# Nanobody replacements against a lipoyl-binding domain

The target, from a lipoyl-binding domain-containing protein of Burkholderiales: MSQEIEIRTDTAGTLLKIVAAPDALMSAGDDIAIMESMKMEIPLQAPAAGFIAEFFFEEGALLEEDAVLARFVLS

The starting binder, a nanobody (VHH): QVQLVESGGGLVQAGGSLRLSCAVSGRTLSNRRMGWFRQAPGKEREFVATISRRGTRTLYADSVKGRFTISRDTAKNMVFLQMNSLKIEDTALYYCAVDQYYGWYDGPFENLYTYWGQGTQVTVSS

Predicted structure:
């Protein structure tokens, strides 16, 4: 069976952009989303080959550190 | 280009303590998510602990919770593993690992880490 992980924010901030399309195959390092924190844009990147099964927030959301942003299925 | 060097392993009696250190060289990989794994003879390598790039979040394997503490010194680009109340089953080669990508994840999987050290041996005797 496929392994699944939760993609979490590593800092509080605004979910500026959702880059990954759900169910689209990704490579390690591909951008999943971009956060804005203290006027800096910070990518959240795929840790390995896989895909996003679902996102839990919309663009513009204010997120705390360690919020569960998405469910990611490892290939 | 990127090197991880573990240190602090050795022989210790059950109930004792050891502190492992890992230094990461390579300026492009400062302040990344890091972790510890271990491999006992005849077993597969298993997750021990991980720490977020800022040091504000940690995750531990159930087998070490309450006994091991992961910490980091971001200025020195180092990570540490304080191991207390050591048991014979903690005997293993301990590896430091670092993720070159940005993110924080709740998974204990090896493929979430890009670069690995050579390991430092911890041997716990009765």
């Amino acid at each position: 069976m496929s392994q699944e992980i939760e993609i979490r924010t590593d800092t509080a901030g605004t979910l500026l952009k959702i880059v990954a399309a759900p169910d689209a195959l990704m490579s390690a390092g591909d951008d999943i989303a971009i956060m804005e924190s203290m006027k800096m844009e910070i990518p959240l990147q795929a840790p390995a080959a896989g895909f996003i099964a679902e996102f839990f927030f919309e663009e513009g959301a204010l997120l705390e550190e360690d919020a569960v942003l998405a469910r990611f299925v490892l290939s | 280009q990127v090197q991880l060097v573990e240190s602090g392993g050795g022989l210790v009696q059950a109930g004792g303590s050891l502190r492992l250190s890992c230094a990461v060289s390579g300026r492009t990989l400062s302040n990344r998510r890091m972790g510890w794994f271990r491999q006992a003879p005849g077993k597969e390598r298993e997750f021990v602990a991980t720490i977020s790039r800022r040091g504000t979040r940690t995750l531990y394997a159930d087998s070490v919770k309450g006994r091991f503490t992961i910490s980091r010194d971001t200025a020195k680009n180092m990570v540490f593993l304080q191991m207390n109340s050591l048991k014979i089953e903690d005997t293993a080669l301990y590896y430091c690992a670092v993720d070159q990508y940005y993110g924080w994840y709740d998974g204990p999987f090896e493929n979430l880490y890009t670069y690995w050290g050579q390991g430092t041996q911890v041997t716990v005797s009765s």

The binder's CDR2 loop faces an acidic patch formed by target Asp10, Glu65 and Asp66. Its CDR3 loop lies across the target strands carrying Ile5 to Arg8 and Pro43 to Gln45. Numbering is sequential along each chain and follows no antibody scheme. All structures and outcomes here are computed, not measured.

Each variant is made from, and compared with, the current lead, which at first is the starting design.

## Aspartate 106 to serine

Problem: Binder Asp106, in CDR3, sits close to the like charge of target Glu6. What happens when it becomes serine?

Solution: The predicted effect is strongly positive, and this variant becomes the current lead. Ser106 rests against Glu6 and hydrogen-bonds to its backbone through both main chain and side chain. A small, neutral residue probably relieves the repulsion while letting the backbones pair.

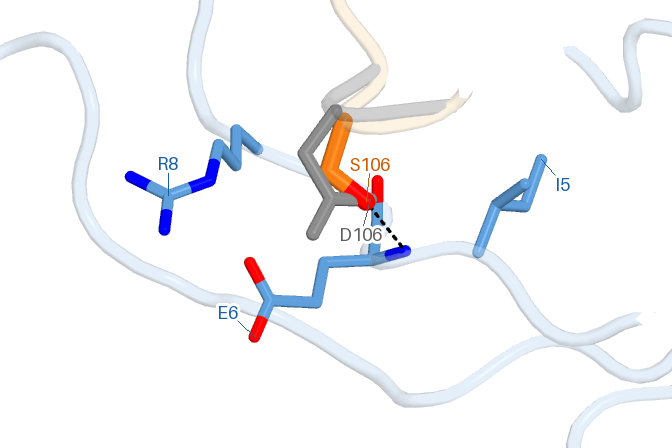
Aspartate 106 to serine beside target Ile5, Glu6 and Arg8, with the old side chain gray, the new one orange and target residues blue. Each close-up shows one of several predicted models, with close polar atoms joined by dashes; a bond that most other predictions lack is treated as absent in the text.

## Tyrosine 102 to aspartate

Problem: Binder Tyr102, in CDR3, lies against target Pro43, and its backbone hydrogen-bonds to target Gln45. How does aspartate fare here?

Solution: It has a large negative predicted effect. The binder can no longer be placed reliably on the target. A short, charged side chain is probably a poor substitute for a ring against nonpolar proline.

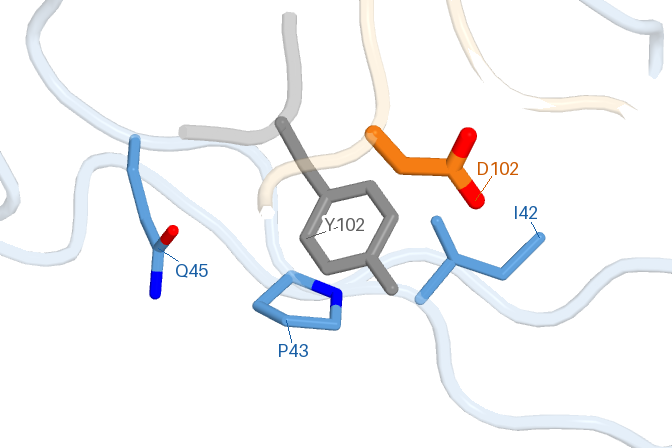
Tyrosine 102 to aspartate, with target Ile42, Pro43 and Gln45.

## Asparagine 111 to glutamine

Problem: Binder Asn111, in CDR3, only grazes target Pro47, Ala48 and Leu74. What does the longer glutamine do?

Solution: The predicted effect is about neutral, so the current lead stays. Gln111 reaches target Gln3 with a hydrogen bond and leans on Leu74, but these contacts bring no evident gain.

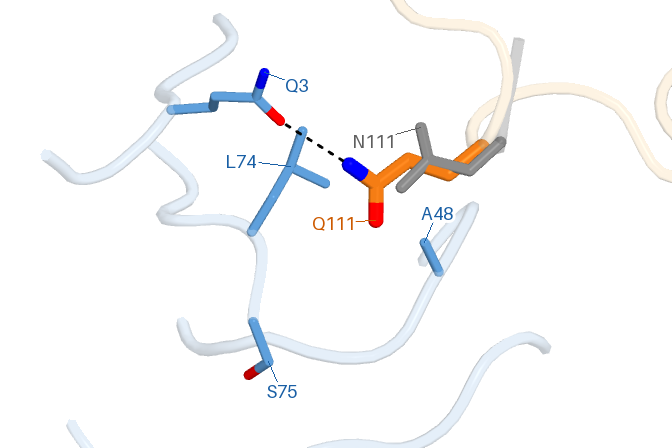
Asparagine 111 to glutamine, with target Gln3, Ala48 and Leu74.

## Serine 52 to asparagine, phenylalanine 109 to tyrosine, asparagine 111 to glutamine

Problem: In the binder, CDR2's Ser52 has no lasting target contact, CDR3's Phe109 covers target Gln3, Ile5 and Leu74, and Asn111 skims the surface. What follows when they become asparagine, tyrosine and glutamine, respectively?

Solution: Together they have a positive predicted effect, and all three join Ser106 in the current lead. Asn52 hydrogen-bonds to target Asp10, Tyr109 keeps the old ring's contacts, and Gln111 again engages Gln3 and Leu74. Binder Ser106 also gains a hydrogen bond to target Glu6. The added polar contacts may explain the gain, though no single replacement can be credited.

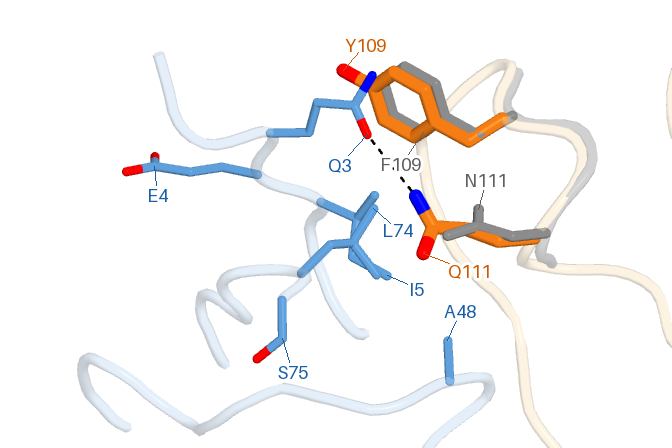
Phenylalanine 109 to tyrosine and asparagine 111 to glutamine, with target Gln3, Ile5 and Leu74.

## Tyrosine 102 to lysine

Problem: Binder Tyr102 touches target Pro43 and holds target Gln45 through its backbone. What if it becomes lysine?

Solution: The predicted effect is negative, and tyrosine stays. Lys102 makes the same kinds of contact, so these alone do not explain the drop. A flexible chain may cover proline less well than a flat ring.

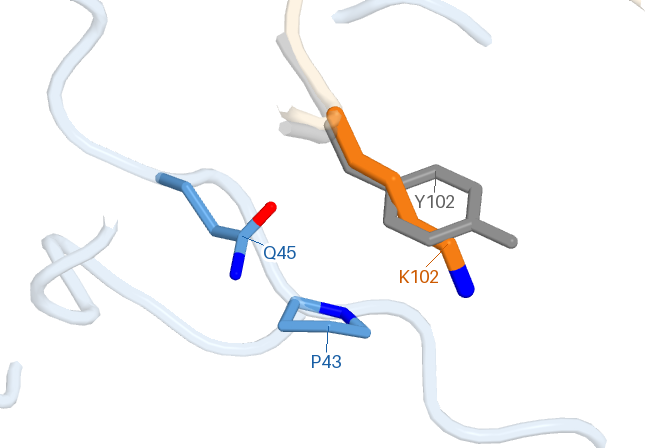
Tyrosine 102 to lysine, with target Pro43 and Gln45.

## Serine 106 to leucine

Problem: Binder Ser106 hydrogen-bonds to both the backbone and the side chain of target Glu6. How does leucine compare?

Solution: This replacement is negative in the prediction. Leu106 keeps the backbone pairing with Glu6 but loses the other hydrogen bonds and leans on target Arg8 instead. The missing hydroxyl and added bulk are the likely costs.

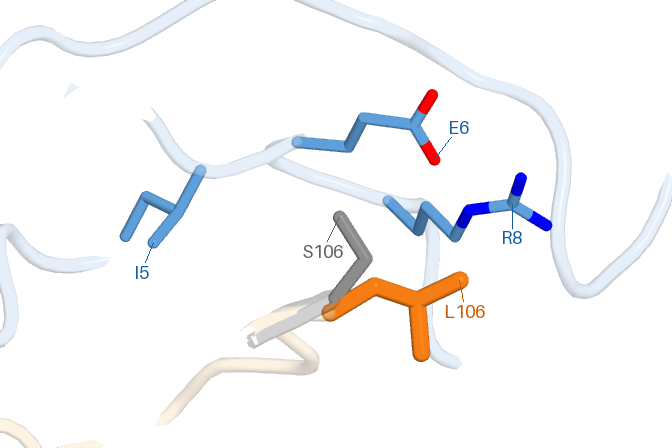
Serine 106 to leucine, with target Ile5, Glu6 and Arg8.

## Asparagine 52 to serine, tyrosine 102 to aspartate, tryptophan 104 to tyrosine

Problem: Binder Asn52 bonds to target Asp10, and binder Tyr102 covers target Pro43. In CDR3, Trp104 lies on target Arg8 and Asp10, pairs with the Arg8 backbone and hydrogen-bonds to target Asp66. What comes of serine, aspartate and tyrosine in their places?

Solution: The combined predicted effect is strongly negative. Ser52 lets go of Asp10, and Asp102 leaves Pro43 while still holding target Gln45. Tyr104 keeps Arg8 and Asp10 and adds target Thr9, but loses Asp66. Nearby, binder Thr56 and Arg57 lose their bonds to target Glu65, and Arg57 nears the like charge of Arg8. The damage may be shared among the replacements.

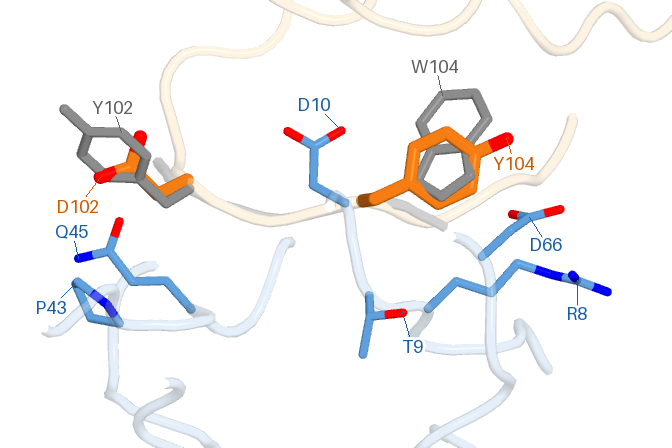
Tryptophan 104 to tyrosine and tyrosine 102 to aspartate, with target Arg8, Asp10, Pro43, Gln45 and Asp66.

## Arginine 54 to lysine, arginine 57 to lysine, serine 106 to arginine

Problem: In CDR2, Arg54 bonds to the backbone of target Asp10 and forms a salt bridge with target Glu65, while Arg57 bridges to target Glu65 and Asp66. Binder Ser106 holds target Glu6. What if both arginines become lysine and the serine becomes arginine?

Solution: A large negative effect is predicted. Lys54 hardly reaches the target, and Lys57 touches Glu65 and Asp66 without salt bridges. Arg106 abandons Glu6 and bridges to Asp66, close to the positive target Arg8. Charge alone seems insufficient at the acidic patch, although the lysines cannot be judged apart from Arg106.

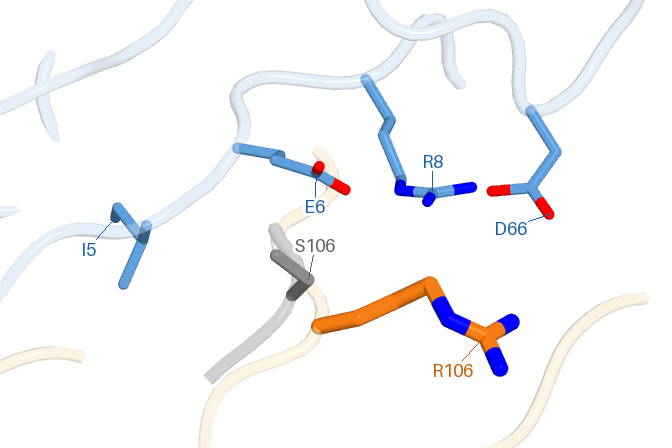
Serine 106 to arginine, with target Glu6, Arg8 and Asp66.

## Tyrosine 109 to asparagine

Problem: Binder Tyr109 spreads over target Gln3, Ile5 and Leu74. What does asparagine do there?

Solution: Its predicted effect is strongly negative, and no dependable binding arrangement emerges. A small polar amide probably cannot cover the hydrophobic Ile5 and Leu74 as an aromatic ring does.

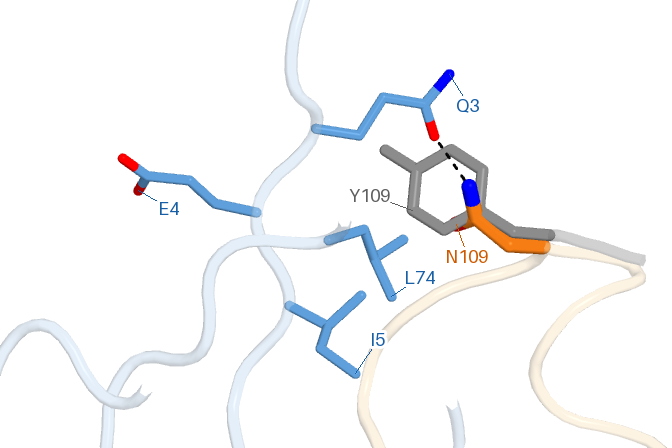
Tyrosine 109 to asparagine, with target Gln3, Ile5 and Leu74.

## Serine 106 to tyrosine

Problem: Binder Ser106 sits against target Glu6 and hydrogen-bonds to it. How does tyrosine, which also carries a hydroxyl, fare?

Solution: The prediction shows a large negative effect. Tyr106 rests on target Arg8, and the Glu6 contacts vanish, including the backbone pairing. Binder Tyr101 gains contact with target Pro47, which does not compensate. The new ring is probably too bulky to let the backbones meet.

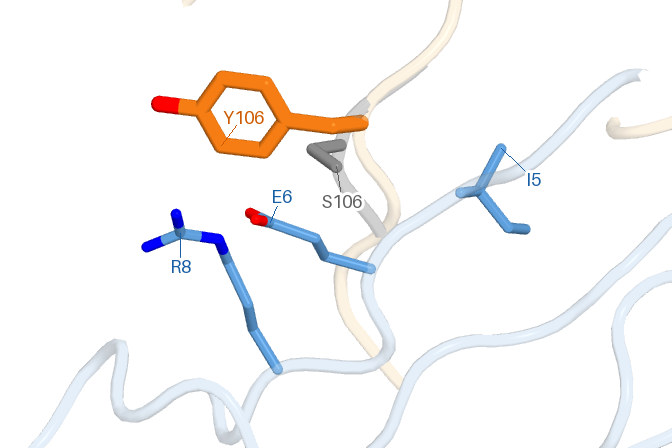
Serine 106 to tyrosine, with target Ile5, Glu6 and Arg8.

## Arginine 53 to tyrosine

Problem: Binder Arg53, in CDR2, lies against target Asp10 and forms a salt bridge with it. What happens with tyrosine?

Solution: Here the predicted effect is negative. Tyr53 still touches Asp10 but cannot pair with its charge, and binder Trp104 also loses contact with that residue. The lost salt bridge is the likeliest cause.

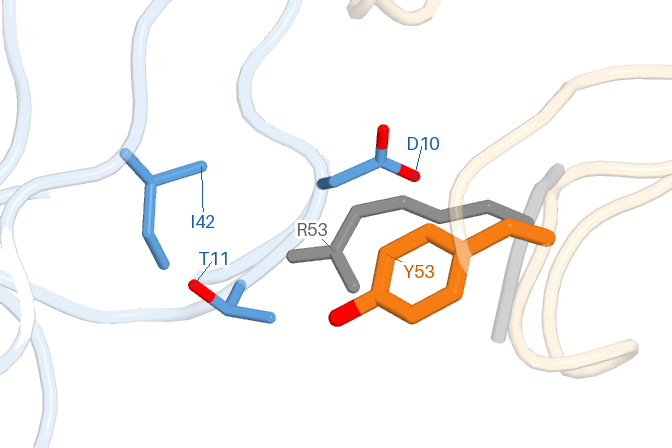
Arginine 53 to tyrosine, with target Asp10, Thr11 and Ile42.

## Tyrosine 109 to phenylalanine

Problem: Binder Tyr109 contacts target Gln3, Ile5 and Leu74. What follows from returning it to phenylalanine?

Solution: The predicted effect is essentially nil, and the current lead keeps tyrosine. Phe109 covers the same residues, suggesting that the ring matters and the hydroxyl adds little. Since binder Gln111 alone is also neutral, the earlier joint gain may come from Asn52 or from the combination, but no variant isolates Asn52.

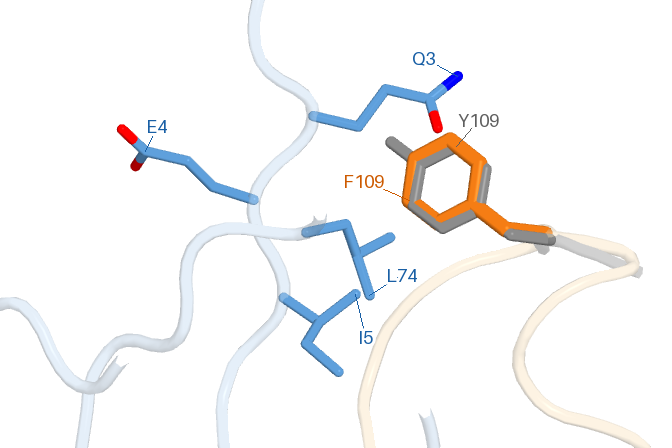
Tyrosine 109 to phenylalanine, with target Gln3, Ile5 and Leu74.

## Tyrosine 102 to histidine, glycine 103 to asparagine, tyrosine 109 to proline

Problem: In CDR3, Tyr102 meets target Pro43 and Gln45, Gly103 brushes target Leu44, and Tyr109 covers target Gln3, Ile5 and Leu74. How do histidine, asparagine and proline fare in these positions?

Solution: Their predicted effect is strongly negative, leaving the binder's placement uncertain. Proline removes an aromatic ring, and both adding proline and losing glycine restrict the backbone, so the loop may change shape. The individual contributions cannot be separated.

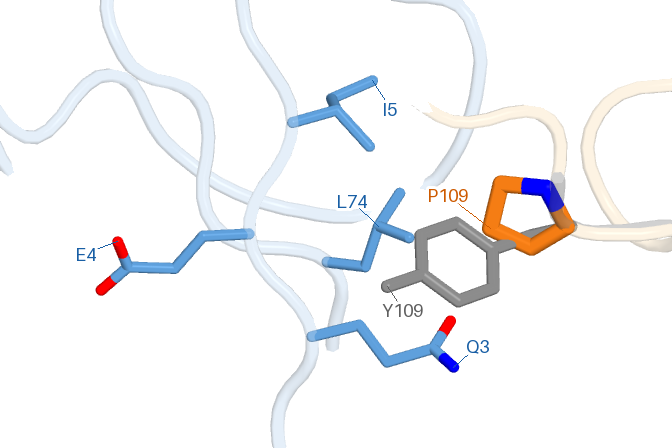
Tyrosine 109 to proline, with target Gln3, Ile5 and Leu74.

## Tyrosine 101 to methionine

Problem: Binder Tyr101, in CDR3, rests on target Ala28, Gly29 and Gln45. What if it becomes methionine?

Solution: The effect is predicted to be strongly negative, with no trustworthy complex to inspect. Alanine and glycine offer a shallow surface, which probably suits a broad ring better than a narrow, flexible chain.

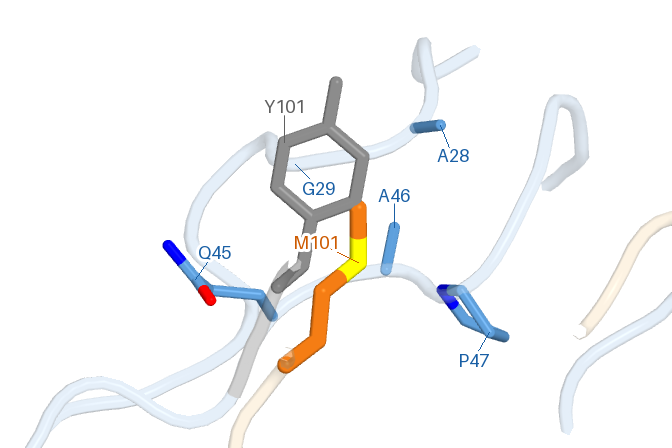
Tyrosine 101 to methionine, with target Ala28, Gly29 and Gln45.

## Tyrosine 101 to alanine, tyrosine 105 to arginine, serine 106 to tyrosine

Problem: In CDR3, Tyr101 covers target Ala28, Gly29 and Gln45. Tyr105 sits on target Ile5, Ile7 and Pro47 and bonds to the Gln45 backbone, while Ser106 holds target Glu6. What results from alanine, arginine and tyrosine, respectively?

Solution: This variant has a large negative predicted effect and settles into no convincing position. Tyr106 is already harmful alone. Removing the other rings and putting a charge on a hydrophobic patch plausibly hurts too, but that is not isolated here.

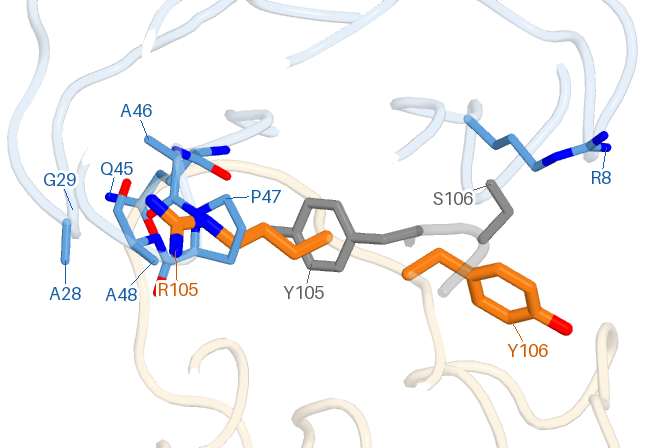
Tyrosine 105 to arginine and serine 106 to tyrosine, laid onto the current lead's pose, with target Arg8, Gln45 and Pro47.

## Threonine 56 to tyrosine

Problem: Binder Thr56, in CDR2, hydrogen-bonds to target Glu65. How does tyrosine compare?

Solution: The predicted effect is strongly negative. Tyr56 keeps the hydrogen bond and also lies against Glu65. However, binder Arg54 loses its Glu65 salt bridge and its bond to the target Asp10 backbone, bonding to target Thr11 instead. The larger ring probably displaces this neighbor.

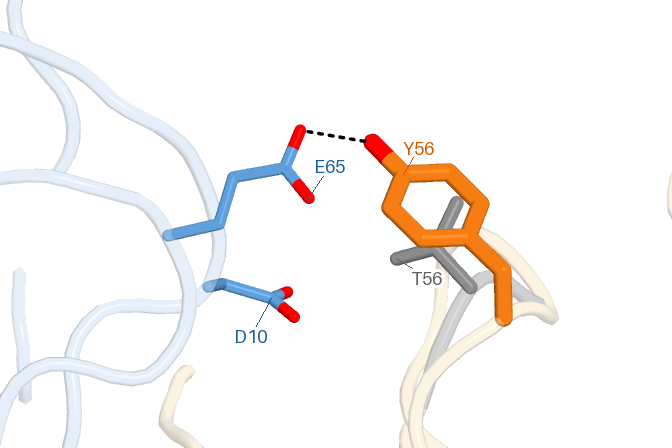
Threonine 56 to tyrosine, with target Asp10 and Glu65.

## The final design and what the target wants

The best design carries serine 52 to asparagine, aspartate 106 to serine, phenylalanine 109 to tyrosine and asparagine 111 to glutamine. Relative to the start, the predicted effect is strongly positive, and the interface is modelled with confidence.

Its sequence: QVQLVESGGGLVQAGGSLRLSCAVSGRTLSNRRMGWFRQAPGKEREFVATINRRGTRTLYADSVKGRFTISRDTAKNMVFLQMNSLKIEDTALYYCAVDQYYGWYSGPYEQLYTYWGQGTQVTVSS

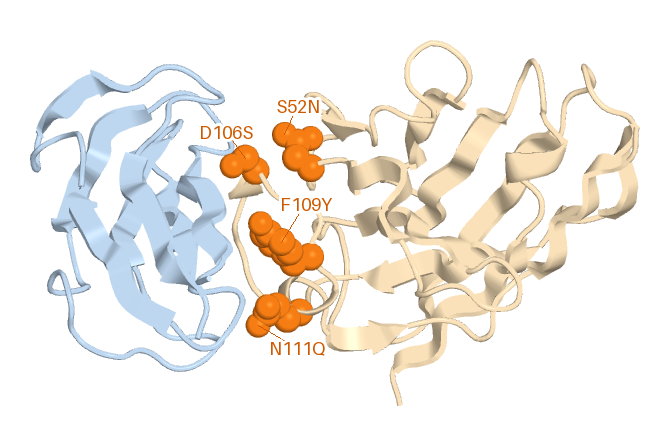
The whole final complex, with the target pale blue, the binder pale orange and the side chains that differ from the start as orange spheres.

In CDR3, the predictions favor a small, neutral hydrogen-bonding residue at 106, where serine pairs with target Glu6. They also favor aromatic rings: Tyr101 over target Ala28 and Gly29, Tyr102 on target Pro43, and tyrosine or phenylalanine at 109 over target Ile5 and Leu74. Binder Trp104 and Tyr105 look important from their contacts, though neither is replaced alone.

In CDR2, the predictions favor positive charges and compact hydrogen-bond donors facing target Asp10, Glu65 and Asp66. The evidence is direct for binder Arg53 and Thr56, and less so for Asn52, Arg54 and Arg57.

They disfavor charge or bulk at binder position 106, loss of the aromatic rings, and a large residue at 56 that gains a contact at the cost of a neighbor's salt bridge.